The target was the tRNA threonylcarbamoyladenosine biosynthesis protein TsaE from Roseibacillus ishigakijimensis.

Target sequence: MEFQIFCPTAEKLVREAELFAQKLAPGSVVALVGGLGMGKTHWTKGVLSGLGSPEVVTSPTFSLLQEYSGGSLPVFHFDLYRLQHEAEVLNLGWDDYLEAGGVVVAEWADLFPDLFPPETIWLEIREKDGGREVRTRMQP

Starting minibinder: DELRRLLRELRAALARYQFRYRRKRKIDRRLAENPGDPEADELRRVVQARIEKTRAKMIELLEAIAEAKEAIARQ

Predicted structure:
């Protein structure tokens, strides 16, 4: 899967994530890369909406992990920002979530690239021309 | 159908096995350079357990594939 899109607004970002979600399957892994405030959680909101989830998405920065089961696939939403060691990610049950048949969405994924399997979809969200660019990337 | 599904699952399990084995090799090198590293010891234990689970899953898939092939042959 390869693409590059420009989103002038947060609403467009969410809409594009909804379309992106239609391509996800059981076991998909989505790795979000981007600085603070670039829209990683908005993208995750779009993914959940695109999978038909009625649930309200909140950032898991402090909880580290949120599970959503109301859509067509379960979504396991990680935020790795506050973690300092791979062992902490594994202690959240990371490997079990990778095998659980849902969709893993991880914010700040580039902090721990070795934890991500080769089929991971790496997305970079960056500022561009007053909006956001979302593009697929090779694993960092 | 079921055989095609099982073959896709086996390919995914093999990729996950190879990925985890590469991670194990990196951890083993880290322990060789710094024996007694408690973080690396913990990582090794977790990764090895996952490797064994993936190996067990691959064996189950191979058995299911053999059964599906036999069922097709009887038709």
């Amino acid at each position: 899967m390869e693409f590059q899109i420009f989103c002038p607004t947060a609403e467009k970002l969410v809409r594009e994530a909804e379309l992106f979600a239609q391509k996800l399957a059981p076991g998909s892994v989505v790795a979000l890369v981007g600085g603070l405030g670039m829209g990683k959680t908005h993208w995750t909101k779009g993914v959940l909406s695109g999978l038909g989830s009625p649930e309200v998405v909140t950032s898991p920065t402090f909880s580290l992990l949120q599970e959503y089961s109301g859509g067509s696939l379960p979504v396991f939403h990680f935020d790795l920002y506050r973690l300092q060691h791979e062992a902490e990610v594994l202690n959240l049950g990371w490997d079990d979530y990778l095998e659980a048949g849902g969709v893993v969405v991880a914010e700040w994924a580039d902090l721990f690239p070795d934890l991500f399997p080769p089929e991971t979809i790496w997305l970079e969200i960056r500022e561009k021309d007053g909006g956001r660019e979302v593009r697929t990337r090779m694993q960092p | 159908d079921e055989l095609r599904r099982l073959l896709r699952e086996l390919r995914a399990a093999l990729a996950r096995y190879q990925f985890r084995y590469r991670r194990k090799r990196k951890i083993d090198r880290r322990l060789a350079e710094n024996p007694g590293d408690p973080e690396a010891d913990e990582l090794r234990r977790v990764v090895q357990a996952r490797i064994e689970k993936t190996r067990a899953k691959m064996i189950e898939l191979l058995e299911a594939i053999a059964e599906a092939k036999e069922a097709i042959a009887r038709q």

All structures and binding changes described here were computed, not measured.

## Mutant 1

The predicted outcome of changing the binder's F to Y at position 19, K to R at position 26 and R to H at position 50 was a loss of binding. Neither this mutant nor the starting design could be placed reliably on the target, so contacts offered no explanation. The starting design remained the incumbent.

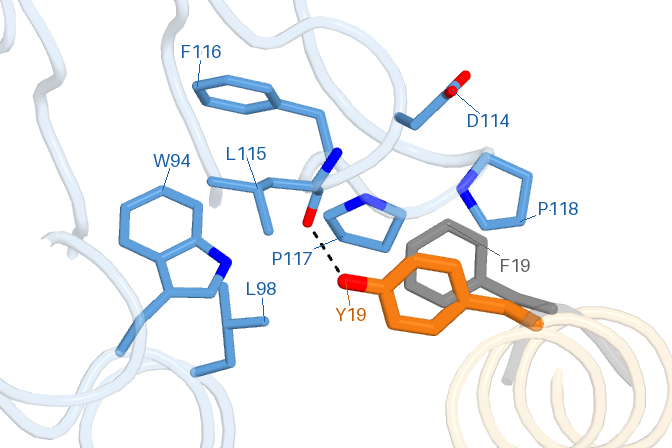
F to Y at position 19 near target W94, L98 and D114 to P118, with the old side chain gray, the new one orange and target residues blue. Only one of the repeated predictions is pictured each time, with dashes for its possible hydrogen bonds; a bond that most other predictions lack is treated as absent in the text.

## Mutant 2

For this binder, E to W at position 42 was predicted to help binding. A credible complex emerged, with the tryptophan on the binder's second helix resting against target A87, L90 and N91. Trading an acid for an uncharged side chain plausibly suited this partly nonpolar patch in an acidic neighborhood. This mutant became the incumbent.

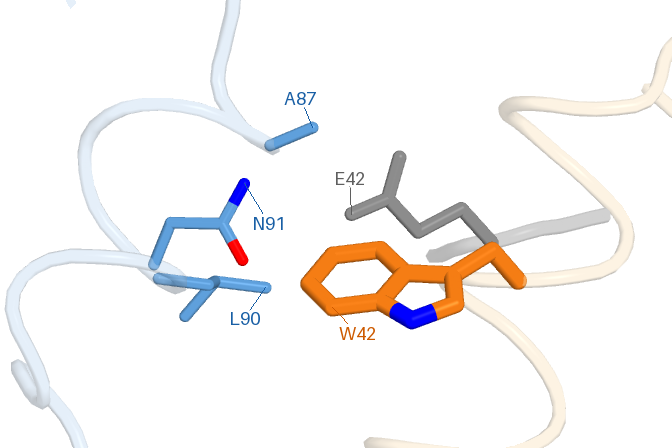
E to W at position 42, beside target A87, L90 and N91.

## Mutant 3

Introducing F to A at position 19 sharply lowered predicted binding. From the binder's first helix, the phenylalanine had lain against target L115, F116, P117 and P118. Alanine has too little reach to cover such a hydrophobic stretch, which probably explains why the model lost its well-defined complex.

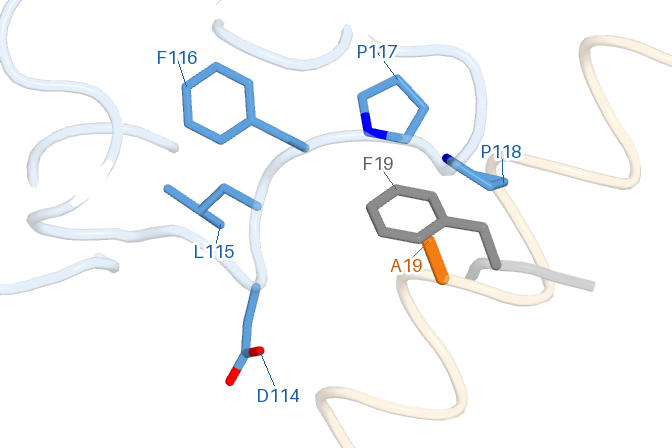
F to A at position 19, with target D114 to P118.

## Mutant 4

Calculations indicated that F to I at position 19 strongly disfavored complex formation. Isoleucine kept the position hydrophobic, yet the placement again became uncertain. The target's L115 to P118 stretch seemed to need a broad, flat ring, which a branched chain could not imitate.

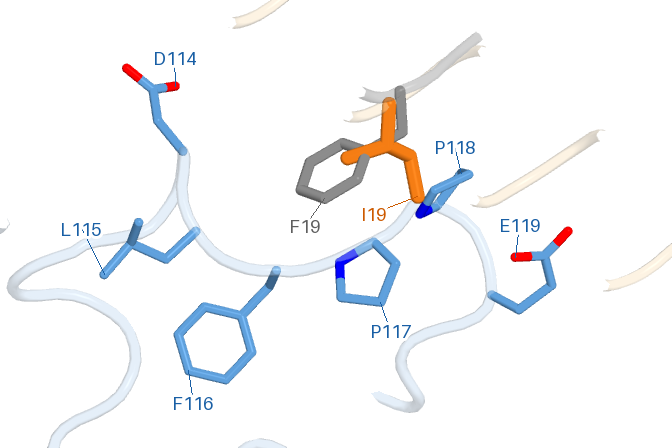
F to I at position 19, overlaid on the earlier pose with target D114 to E119.

## Mutant 5

There was reason to expect that A to H at position 15, W to I at position 42 and R to H at position 50 together made binding neither stronger nor weaker. Binder position 15 had no consistent contact either way, and I42 only grazed target A87. Binder H50 stayed against target D95, replacing arginine's salt bridge to D96 with a hydrogen bond.

Meanwhile, binder E39 gained hydrogen bonds to the backbone of target E86 and A87, and binder L43 settled against E86. Gains and losses may have canceled, and the incumbent stayed.

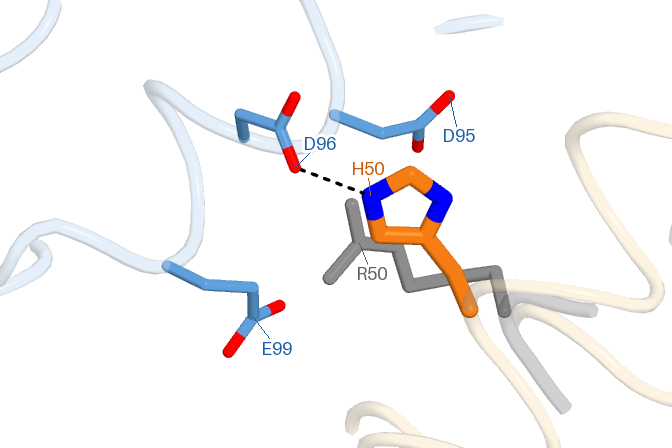
R to H at position 50, with target D95, D96 and E99.

## Mutant 6

The modelled outcome of R to Q at position 16, W to E at position 42 and R to A at position 50 was a large loss of binding, with no dependable placement. Binder R16 had hydrogen-bonded to the backbone of target G27 and L98, formed a salt bridge with E99 and leaned on P117. The mutant also gave up the arginine paired with target D96 and restored the acid at binder position 42. Any of these could have contributed.

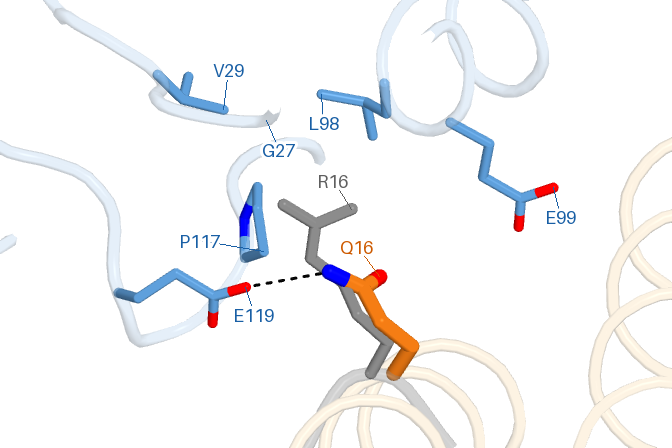
R to Q at position 16, with target G27, V29, L98, E99, P117 and E119.

## Mutant 7

Combining R to L at position 16 with F to V at position 19 was predicted to hinder binding severely, and no clear complex remained. Leucine could not supply arginine's charge or side-chain hydrogen bonds, and valine offered no ring for target L115 to P118. The two effects could not be separated.

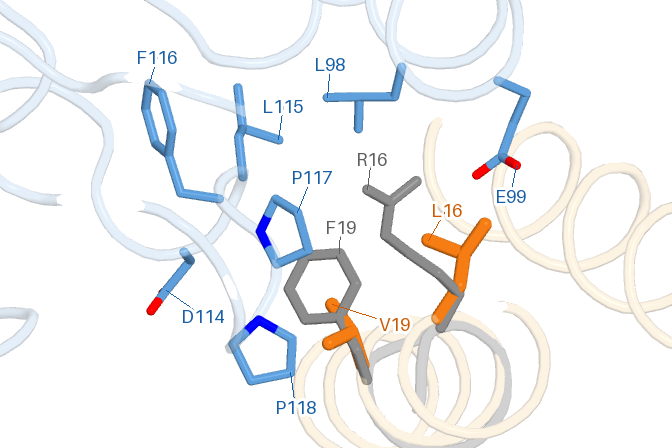
R to L at position 16 and F to V at position 19, overlaid on the earlier pose with target L98, E99 and D114 to P118.

## Mutant 8

Introducing K to L at position 26 lowered computed binding. The lysine, on the binder's first helix, had formed a salt bridge with target D114, which leucine merely brushed. Losing that charge pair was the likely cost, and the lysine stayed.

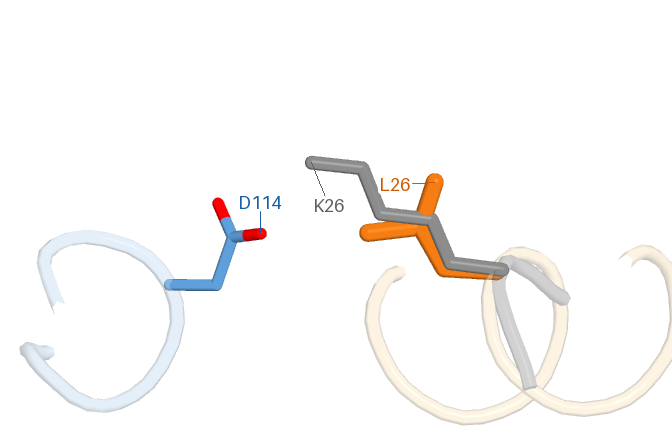
K to L at position 26, beside target D114.

## Mutant 9

Calculations indicated that F to W at position 19 favored complex formation. Tryptophan kept the contacts with target L115 to P118 and added a hydrogen bond to the backbone of F116. Its larger ring system carries an NH donor that phenylalanine lacks, so it apparently served both the nonpolar surface and the polar backbone. This became the incumbent.

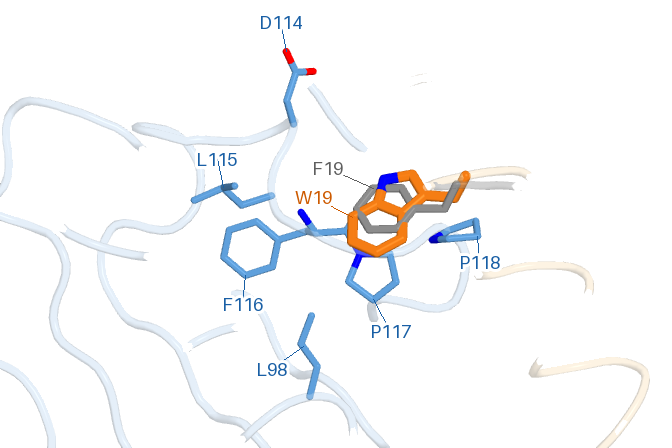
F to W at position 19, with target L98 and D114 to P118.

## Mutant 10

There was reason to expect that R to M at position 30 with E to N at position 39 made binding weaker. Binder position 30 had no lasting target contact before or after. Binder E39 had skimmed target H85, E86 and A87, and asparagine lost that touch. Such faint contacts did little to explain the decline, and neither mutation was kept.

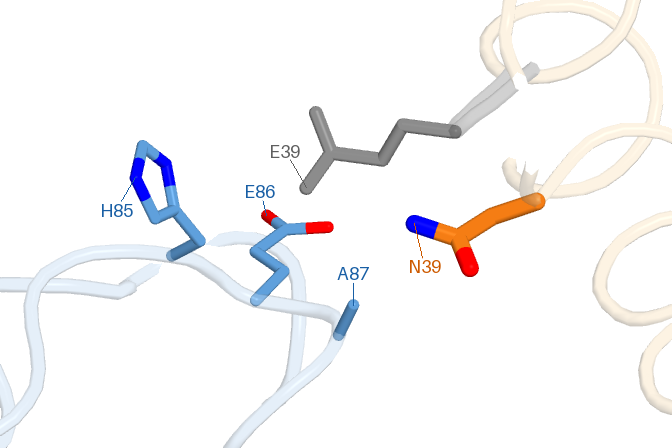
E to N at position 39, near target H85, E86 and A87.

## Mutant 11

The predicted outcome of A to G at position 15 was no real change in binding. Both residues made only glancing contact with target P118, suggesting that the methyl group contributed little. The incumbent kept its alanine.

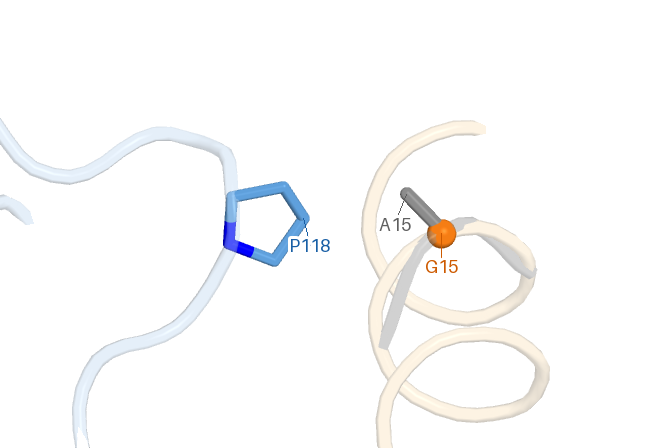
A to G at position 15, near target P118.

## Mutant 12

For this binder, N to D at position 34 was essentially binding-neutral in the model. This residue sat in the loop between the binder's helices and made no persistent target contact in either form. The mutation was not carried forward.

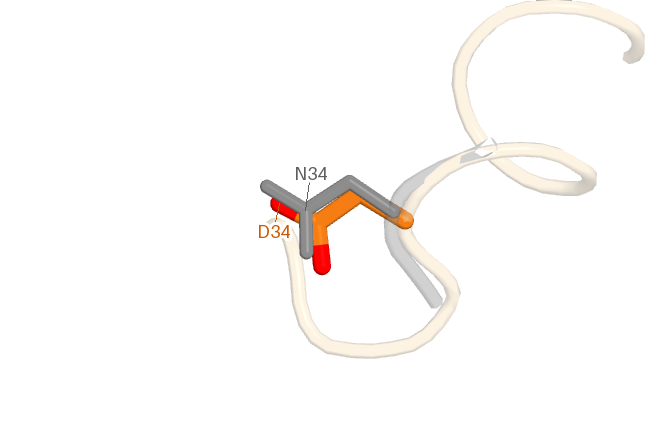
N to D at position 34, with no target residue close enough to draw.

## Mutant 13

Introducing R to I at position 16, W to Y at position 19 and E to S at position 39 greatly lowered predicted binding and left the placement unresolved. The mutant gave up binder R16, whose salt bridges in the incumbent reached target E99 and E119, and the tryptophan bonded to the backbone of target F116. These seemed likelier causes than the lightly engaged position 39, though none was isolated.

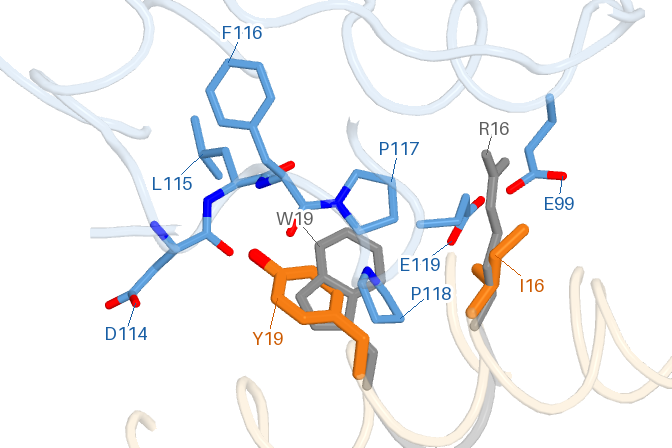
W to Y at position 19 and R to I at position 16, overlaid on the earlier pose with target E99 and D114 to E119.

## Mutant 14

Calculations indicated that E to F at position 39, L to E at position 43 and R to H at position 50 jointly favored complex formation. Binder F39 sat against target A87, and binder E43 contacted A87 and L90 more fully than leucine had, despite lying near the like-charged E86. Binder H50 again traded the salt bridge with target D96 for a hydrogen bond.

The first helix adjusted too. Binder W19 gained a hydrogen bond to the backbone of target D114, and binder K26 nestled against that residue. Binder R23 lost its own bond to that backbone and switched its salt bridge from target E86 to D95. No single mutation could claim the gain, and all three entered the incumbent.

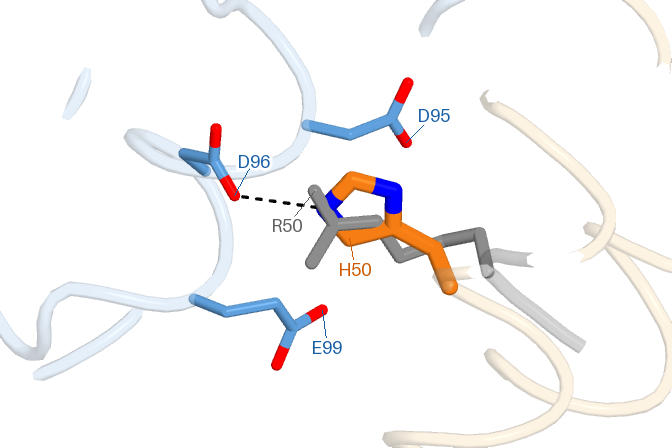
R to H at position 50, with target D95, D96 and E99.

## Mutant 15

There was reason to expect that F to N at position 39 with W to T at position 42 made binding stronger. Binder N39 touched target H85 as well as A87, while binder T42 kept A87 but gave up L90 and N91. Binder R23 left target D95 and regained the D114 backbone, and binder K26 lost its snug fit against D114 while keeping the salt bridge.

These shifts did not clearly explain the gain, but a large ring at position 42 was evidently dispensable here. Asparagine at position 39 had been part of a setback in mutant 10, so context may have mattered. This mutant became the incumbent.

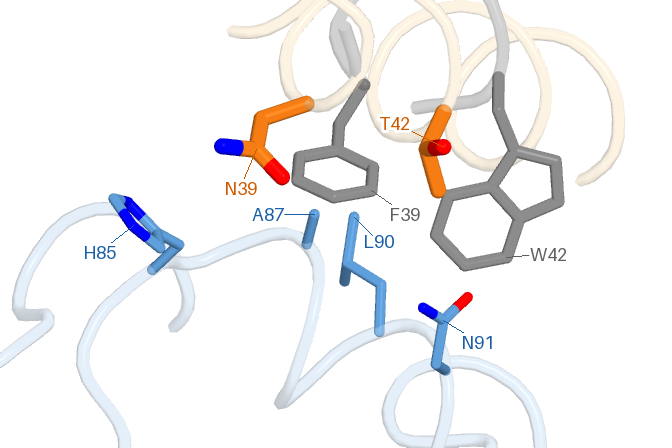
W to T at position 42 and F to N at position 39, with target H85, A87, L90 and N91.

## Mutant 16

The computed outcome of E to R at position 43 was a large loss of binding. The glutamate had lain against target A87 and L90, close to E86. Arginine might have seemed a natural partner for that acid, yet no reliable complex formed. Perhaps it was too bulky, but the contacts did not settle the cause.

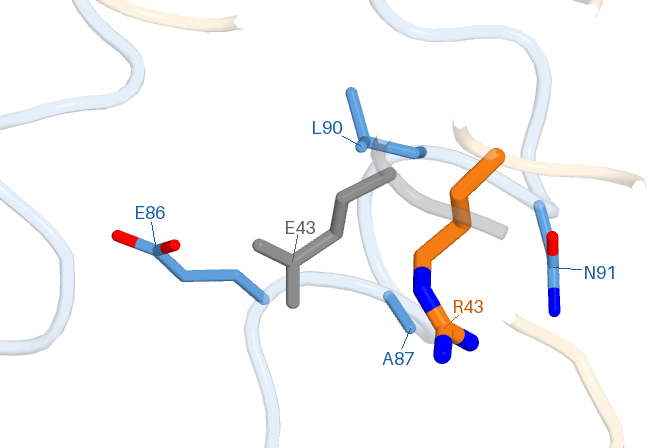
E to R at position 43, with target E86, A87, L90 and N91.

## Mutant 17

Together, R to K at position 16, K to F at position 26 and N to R at position 39 were predicted to hinder binding greatly, leaving the binding mode uncertain. Lysine kept the charge at binder position 16 but lacked arginine's forked hydrogen-bonding group. Phenylalanine could not form a salt bridge with target D114, and arginine added bulk beside target H85 and A87. The blame could not be apportioned.

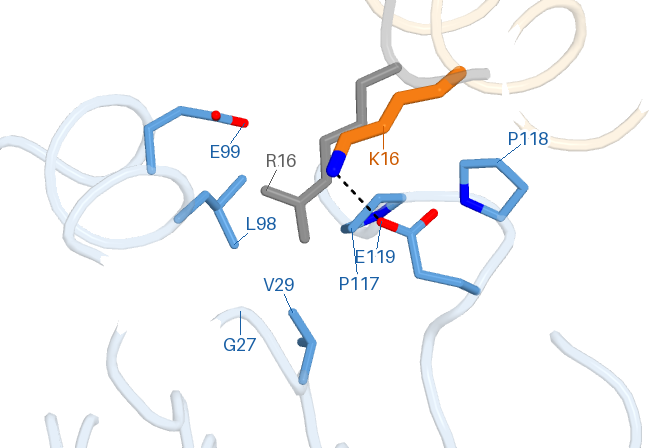
R to K at position 16, with target G27, V29, L98, E99 and P117 to E119.

## Mutant 18

Introducing N to D at position 34, now in the newer incumbent, left predicted binding intact. The loop residue still had no regular contact with the target, and the asparagine stayed.

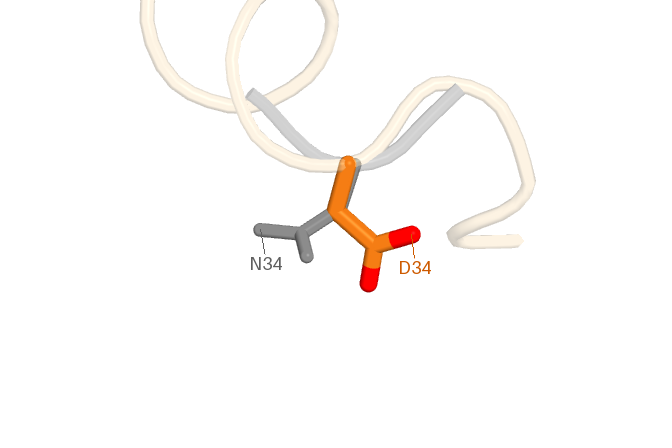
N to D at position 34, with no target residue within drawing range.

## Mutant 19

Calculations indicated that A to I at position 12 favored complex formation. Alanine had made no consistent contact from this spot on the first helix, whereas isoleucine just reached target E119. It may have filled a little space at the interface's edge, though so light a touch was a thin explanation. The mutation was kept.

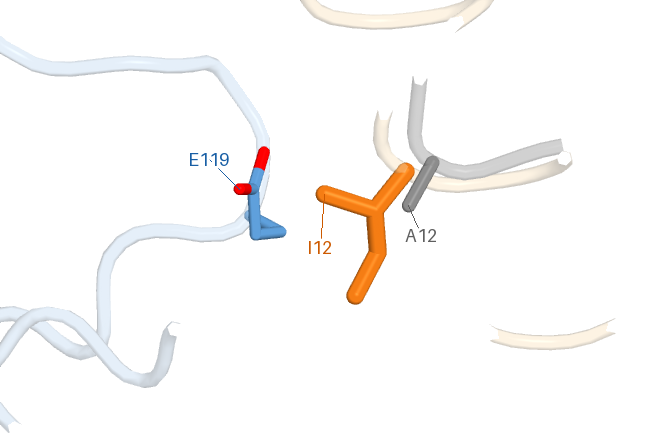
A to I at position 12, near target E119.

## What the predictions favored

Mutant 19 was the best design overall, with far better predicted binding than the start and a confidently modelled interface. It carried I12, W19, N39, T42, E43 and H50.

Final sequence: DELRRLLRELRIALARYQWRYRRKRKIDRRLAENPGDPNADTERRVVQAHIEKTRAKMIELLEAIAEAKEAIARQ

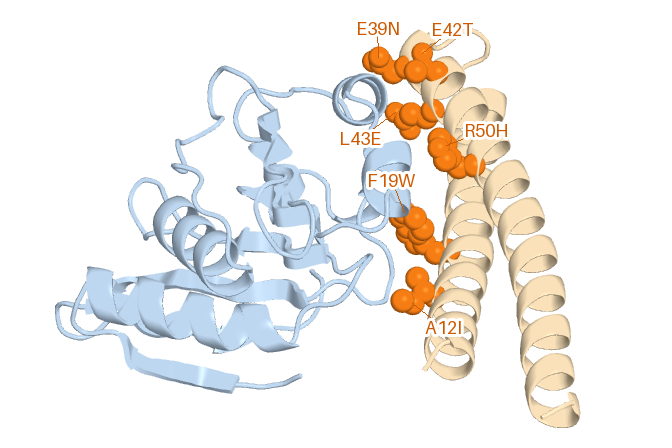
The final complex, with the target pale blue, the binder pale orange and side chains that differ from the start as orange spheres.

The predictions favored a large aromatic at binder position 19, preferably tryptophan, covering target L98 and L115 to P118 while hydrogen-bonding to the backbone. Around it, they favored basic residues facing the target's acids: binder R16 with E99 and E119, and K26 with D114. Every mutant that replaced R16 fared far worse, though always with other mutations present. Binder R20 and K53 added salt bridges, and R8 and R23 bonded to target backbone, but none was mutated.

On the binder's second helix, the favored combination was compact, uncharged N39 and T42 near target A87, E43 and V46 against L90, and H50 beside D95 and D96. Isoleucine was preferred at binder position 12, while the substitutions at positions 15 and 34 mattered little. The predictions argued against small or branched side chains at position 19, leucine at 26, glutamate at 42 and arginine at 43, where an opposite charge nearby was no guarantee of a fit.